The target was Transport and Golgi organization protein 2.

Target sequence: MWCGYFHDKTQGNMCTVTFIPLGNKILLTSNRDEKAVRKQAISPAVTAYNSANLLFPKDAEAGGTWIGASDTGTIMVLLNGGFIKHEPAAEYRKSRGLVFLDVLSETKALPSFKKTNLLGIEPFTLVIWEDGKLYECRWSGEEKYIREMDITQPHIWSSVTLYTSAIIQKREQWFKNWLDVHPQPSITDIRKFHLFGGEGDSENDICMNRNNAMFTVSITSIECNRQQAIMYYEDLINQNKTEATLTFVQEQPVA

Starting minibinder sequence: MKITEEDIKKLAYEKGYDATFELYDDGYEVKLTPRDSGSSNFFFISAKDYEIFLQKVYEFVERLK

Computed backbone of the complex, before any changes:
């Protein structure tokens, strides 16, 4: 019998997620941060997983992911941490990236998150776009918390394991100021925010680098409309951009 | 002398929320639905210990607004 308690020791940190509603589509964009010299992720591809087709980039070491789409119309993004910076345990039952795939592969991700047994799983946050609604789902290590977000407004999330409350508030202000001059941002526009947002402090800027020990290795955007999800994947280490599309089995609601 | 579902419903109502409780096979859920449609819905789910669940929900509701 396989026991996967140690798969999650050096998992990447998701430091920033943005949501942008555009009427006929939405954009979800994420920065992935990694410790120096983790194996390169496998570029996004459509993969059969359980009863669904999923589109996601693959963590080559743990086999999970941090951002993806289901052909049932669900988009999800993972952030490390729940509400507070936690003390990591010596071992966990299963990696958060594999829990992510289990949840995304169900017919509906929100009910799946509600019913899934998460005891022994490291704290995390999921941003879920499903059935025209946006949810912030937090696992604290003990309890699940779900907040339905206002889909008429843009949102930004920052990992509580990497940033203090003061820095998170700063990041929210940077995004707000950026939106004032980008009322209808394109994929290219939001990518620029994820690359250059901030005030020149590499420790806390949107594209992060902490002494070349941990830094942003990729930026991934999902553009989601009624018919499909298009994933734009930018590997910042190898300076490669790839794009993949997942067509939904049924037309989906938008904002 | 513990916090009850009714105590939470009363406090939530004062904060502008309706609280609805559900029982699952292995846990408890409360949904906090704002009466003002511009506010967020909240859900709390615990897999264990009903009394601790109610205490944590009550503390959260106290901090709203």

All structures and outcomes described here were computed predictions, and none was tested by experiment.

With F to I at position 44 of the binder, predicted binding was reduced relative to the starting design. F44, in the binder's third strand, had rested against target Y145. The variant could not be placed reliably on the target, so loss of that aromatic contact was only a possible cause. The swap was dropped.

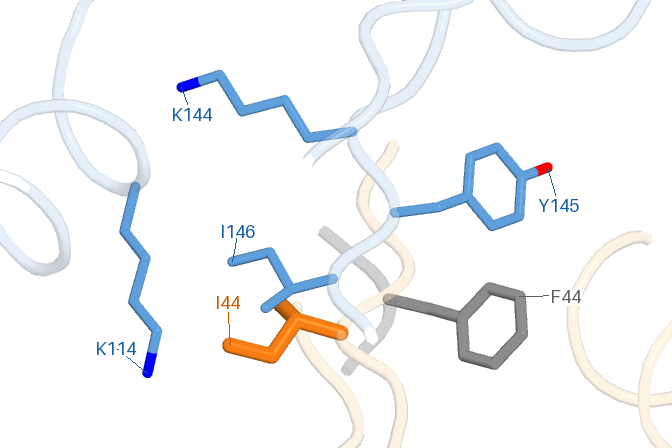
F to I at position 44, overlaid on the starting pose, with the old side chain gray, the new one orange and target K114, K144, Y145 and I146 blue. Only one of the repeated predictions is pictured each time, with dashes for its possible hydrogen bonds; the discussion ignores those that don't recur across predictions.

The complex formed by the binder bearing D to Y at position 26 was predicted to be far tighter than with the starting design. The loop aspartate had made no steady target contact, whereas the tyrosine lay against the target's helical K114 and K115. An aromatic ring probably suited the long hydrocarbon stems of these lysines. Binder F44 and K48 also gained contacts with target E143 and E142, respectively. This variant became the running best.

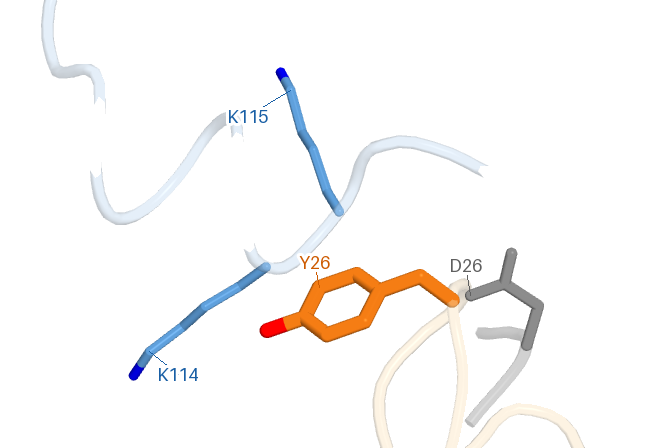
D to Y at position 26, with target K114 and K115.

Swapping S to I at position 46 produced tighter predicted binding than the running best. The serine, in the third strand, had only grazed target E142 and E143. The isoleucine packed against target K114 and formed a backbone hydrogen bond with K144. The pose shifted, and the backbone bond to target E148 passed from binder N41 to F42, suggesting that the strand pairing had slid by one residue. The swap was carried forward.

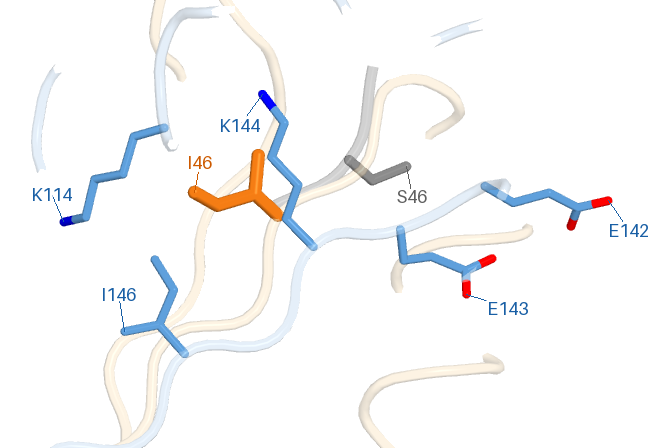
S to I at position 46, with target K114, E142, E143, K144 and I146.

All told, the variant with N to K at position 41 was predicted to bind about as well as the running best. The loop asparagine had hydrogen-bonded to target R147, while the lysine only brushed E148. That bond appeared to contribute little, and N41 was retained.

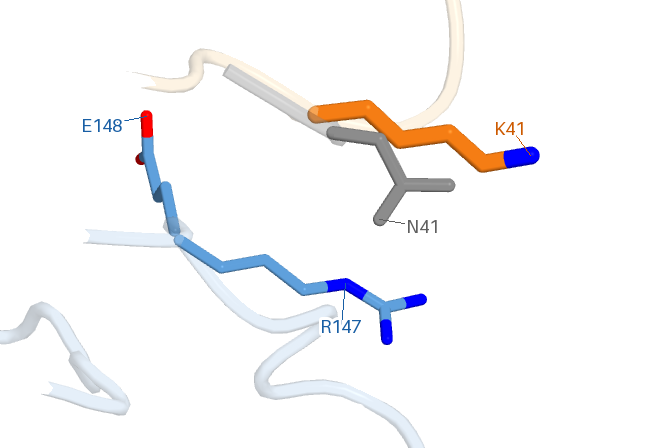
N to K at position 41, with target R147 and E148.

The swap of E to Q at position 29 did not appreciably move predicted binding. In the binder's second strand, a salt bridge to target K114 became a hydrogen bond, and binder F42 lost its packing against target E148. A neutral polar partner seemed to serve the lysine about as well as a charged one. E29 stayed.

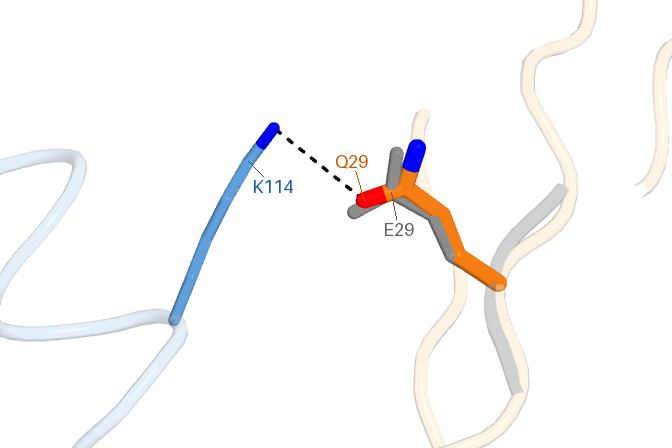
E to Q at position 29, with target K114.

Changing I to Q at position 46 made the design a far looser binder than the running best in the predictions. The glutamine touched and hydrogen-bonded to target E143, giving up the packing against K114 and the backbone bond to K144. Binder N41, F44 and A47 also lost contacts with target R147, K114 and E143, respectively. A flexible polar side chain apparently could not keep the strand seated, and the swap was rejected.

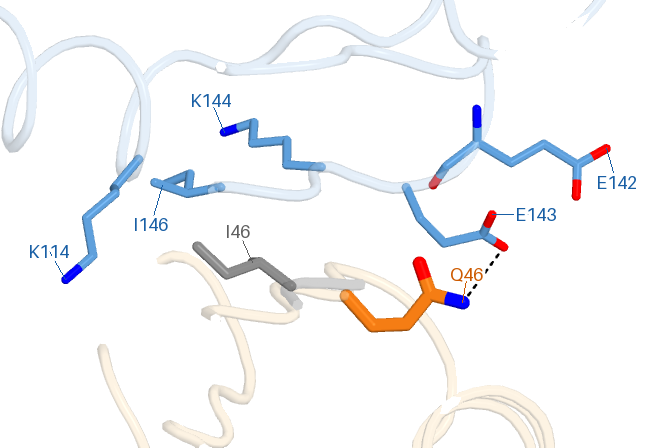
I to Q at position 46, with target K114, E142, E143, K144 and I146.

With I to Y at position 46, predicted binding was roughly maintained. The tyrosine lay against target E142 and E143 instead of K114, and the pose shifted so that binder S40 and N41 again engaged target E148 in place of F42. Given the serine and glutamine results, this position seemed to favor substantial nonpolar surface, which could be used in either pose. The running best kept I46.

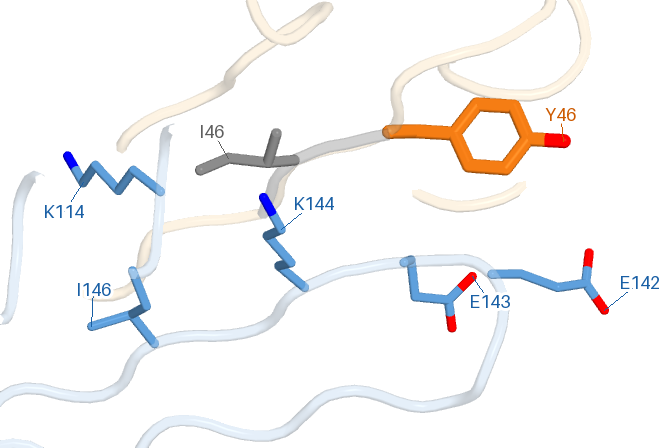
I to Y at position 46, with target K114, E142, E143, K144 and I146.

The complex with the binder bearing I to V at position 45 was computed to be far looser than with the running best. I45, in the third strand, had packed against target Y145, whereas the valine made only glancing contact with K144. The bond from binder N41 to target R147 also disappeared. Valine, one carbon smaller, probably lacked the reach to cover the tyrosine ring, and I45 was retained.

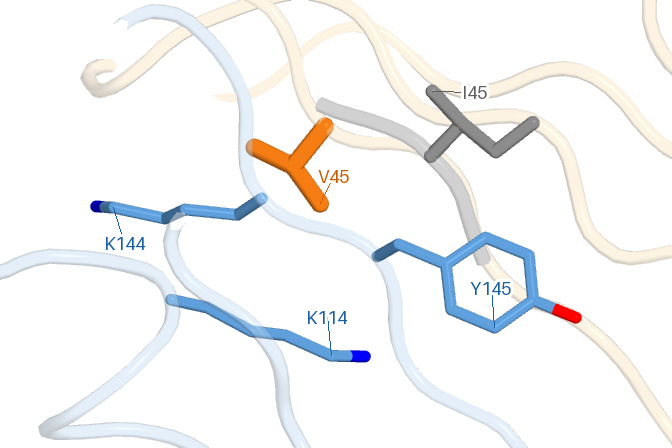
I to V at position 45, with target K114, K144 and Y145.

Swapping F to W at position 60 produced looser predicted binding than the running best. F60, in the binder's second helix, had rested on target Y145. The tryptophan kept that contact and also reached target F83, while binder N41 lost its bond to target R147. These contacts did not readily explain the decline, although the larger ring may have crowded the site. The swap was dropped.

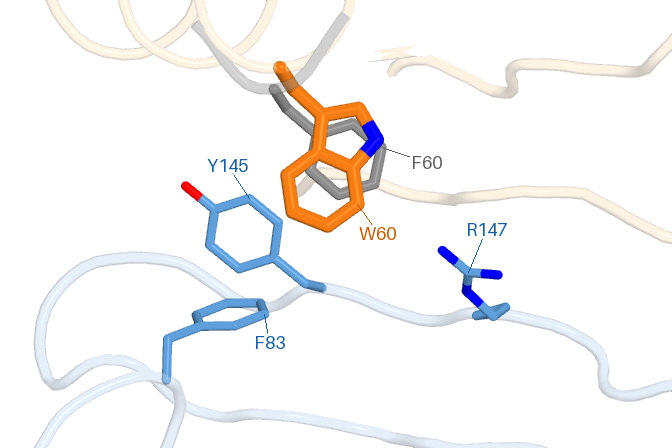
F to W at position 60, with target F83, Y145 and R147.

Overall, the variant with F to I at position 44, now made alongside binder Y26 and I46, was predicted to bind more strongly than the running best. Both residues packed against target K114 and I146 and formed a backbone bond with I146, and binder F42 gained a contact with target Y135. The beta-branched isoleucine may have steadied the strand. The same swap had fared worse in the starting design, where position 44 faced target Y145, so its effect probably depended on the strand's alignment. It was carried forward.

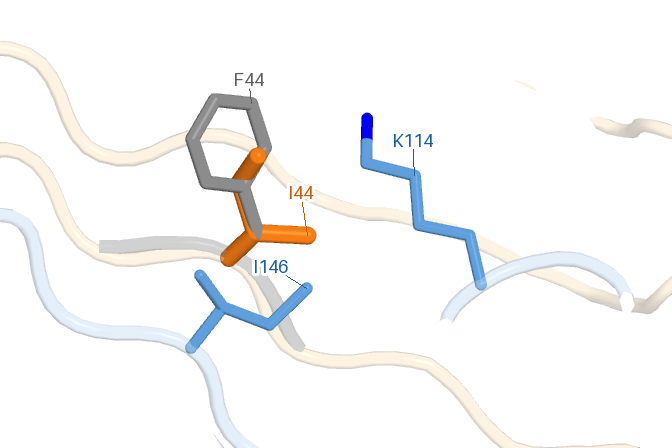
F to I at position 44, with target K114 and I146.

The swap of F to Y at position 42 left predicted binding essentially where it was. This loop residue kept its packing and backbone bond with target E148 but no longer touched Y135. The Y135 contact therefore seemed dispensable, and F42 remained in the running best.

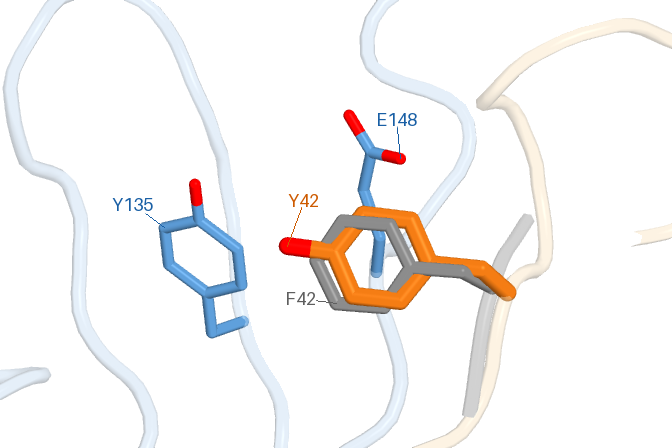
F to Y at position 42, with target Y135 and E148.

Changing A to P at position 47 made the design a looser predicted binder than the running best. The alanine, in the third strand, had sat against target E143, while the proline scarcely reached E142. The pose shifted, with binder F42 losing target Y135 and E148, and binder S40 and N41 taking over at E148. A similar shift had been tolerated with Y46, so proline's poor fit to a strand backbone was a plausible cause. A47 was kept.

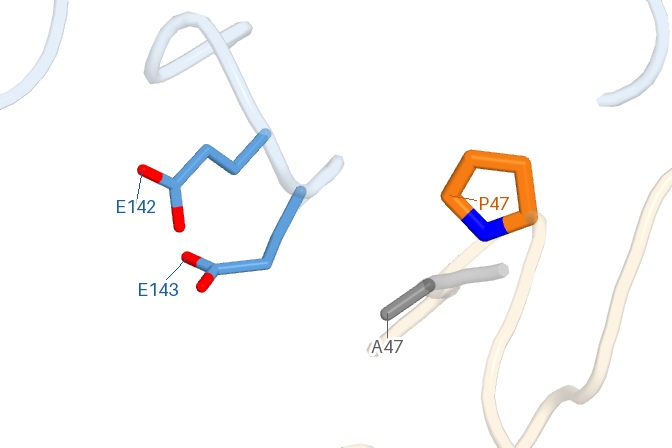
A to P at position 47, with target E142 and E143.

With I to T at position 44, modelled binding stayed about the same. The threonine preserved the packing and backbone bond with target I146 but lost K114. Elsewhere, binder F42 left target Y135, binder S40 met target D150, and binder K31 came near the like-charged target K114. Threonine shares isoleucine's beta branching, which suggested that shape mattered more here than hydrophobicity. The running best retained I44.

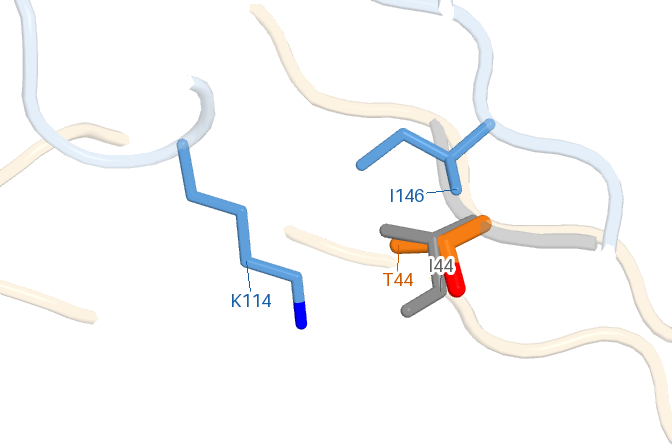
I to T at position 44, with target K114 and I146.

The complex formed by the binder bearing K to R at position 56 was predicted to be about as tight as with the running best. The arginine, in the second helix, kept the lysine's packing against target E143 and added salt bridges to E142 and E143. Such pairs may have gained little because water competes for charged groups. The swap was not adopted.

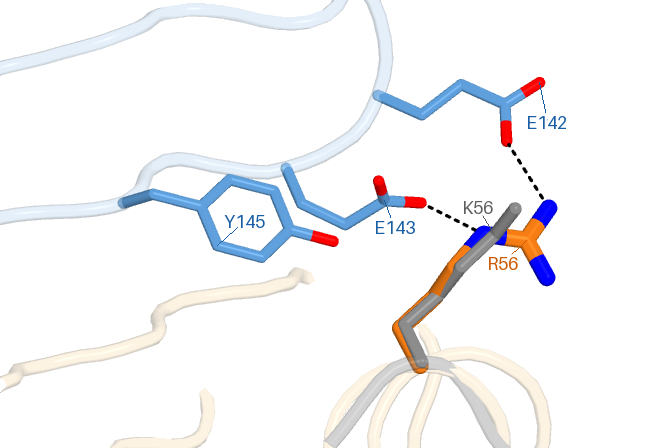
K to R at position 56, with target E142, E143 and Y145.

Swapping N to T at position 41 produced predicted binding roughly equivalent to the running best. By this stage the asparagine only skimmed target R147 and E148, and the threonine was just as lightly engaged with E148. As with the lysine variant, this side chain appeared peripheral, and N41 stayed.

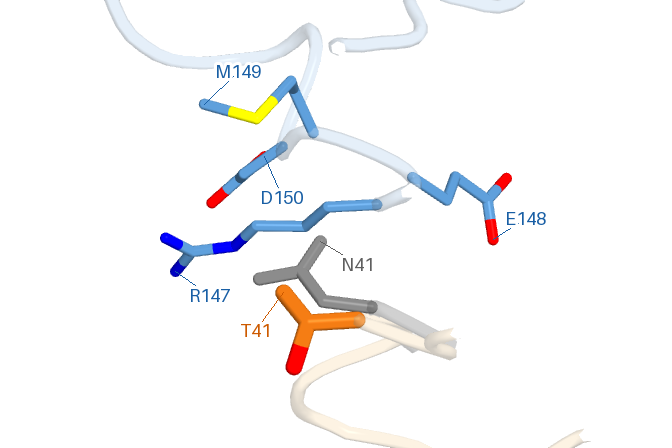
N to T at position 41, with target R147, E148, M149 and D150.

On balance, the variant with F to P at position 42 was predicted to bind more weakly than the running best. The proline retained the packing and backbone bond with target E148 and lost Y135. Tyrosine had lost the same contact without penalty, so the contacts did not account for the result. Proline's rigid backbone may have strained the approach to the third strand. The swap was rejected.

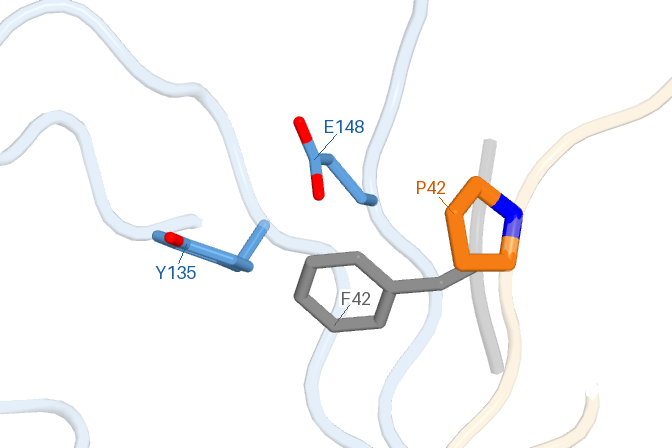
F to P at position 42, with target Y135 and E148.

The best design overall combined D to Y at position 26, S to I at position 46 and F to I at position 44. It had a confidently modelled interface and was predicted to bind far better than the start.

Final sequence: MKITEEDIKKLAYEKGYDATFELYDYGYEVKLTPRDSGSSNFFIIIAKDYEIFLQKVYEFVERLK

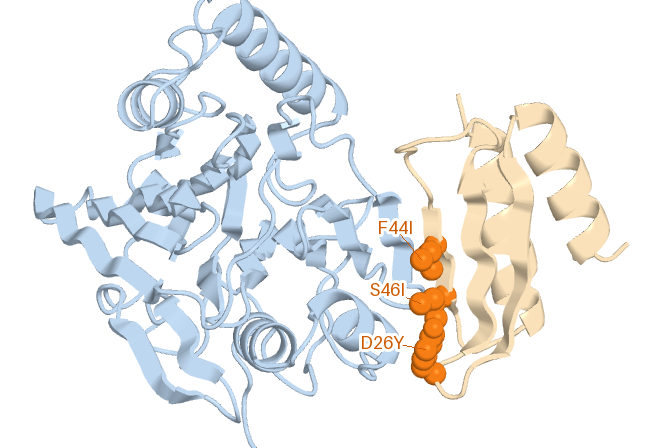
The final complex, with the target pale blue, the binder pale orange and the side chains that differ from the start as orange spheres.

The predictions favored a binder that paired its backbone with the target strand from K144 to E148, through binder positions 46, 44 and 42. Around target K114, they favored nonpolar packing from an aromatic residue at binder position 26 and isoleucines at 44 and 46. In that alignment, position 44 did best with a beta-branched residue, either isoleucine or threonine, while position 46 also accepted tyrosine in a shifted pose. Target Y145 was best served by isoleucine at binder position 45 and phenylalanine at 60, and position 42 took either phenylalanine or tyrosine.

The predictions disfavored serine or glutamine at binder position 46, the smaller valine at 45, the bulkier tryptophan at 60, and proline at 42 or 47. The polar swaps tried at binder positions 29, 41 and 56 made little difference, suggesting that strand pairing and well-fitted packing mattered more to this target than additional salt bridges.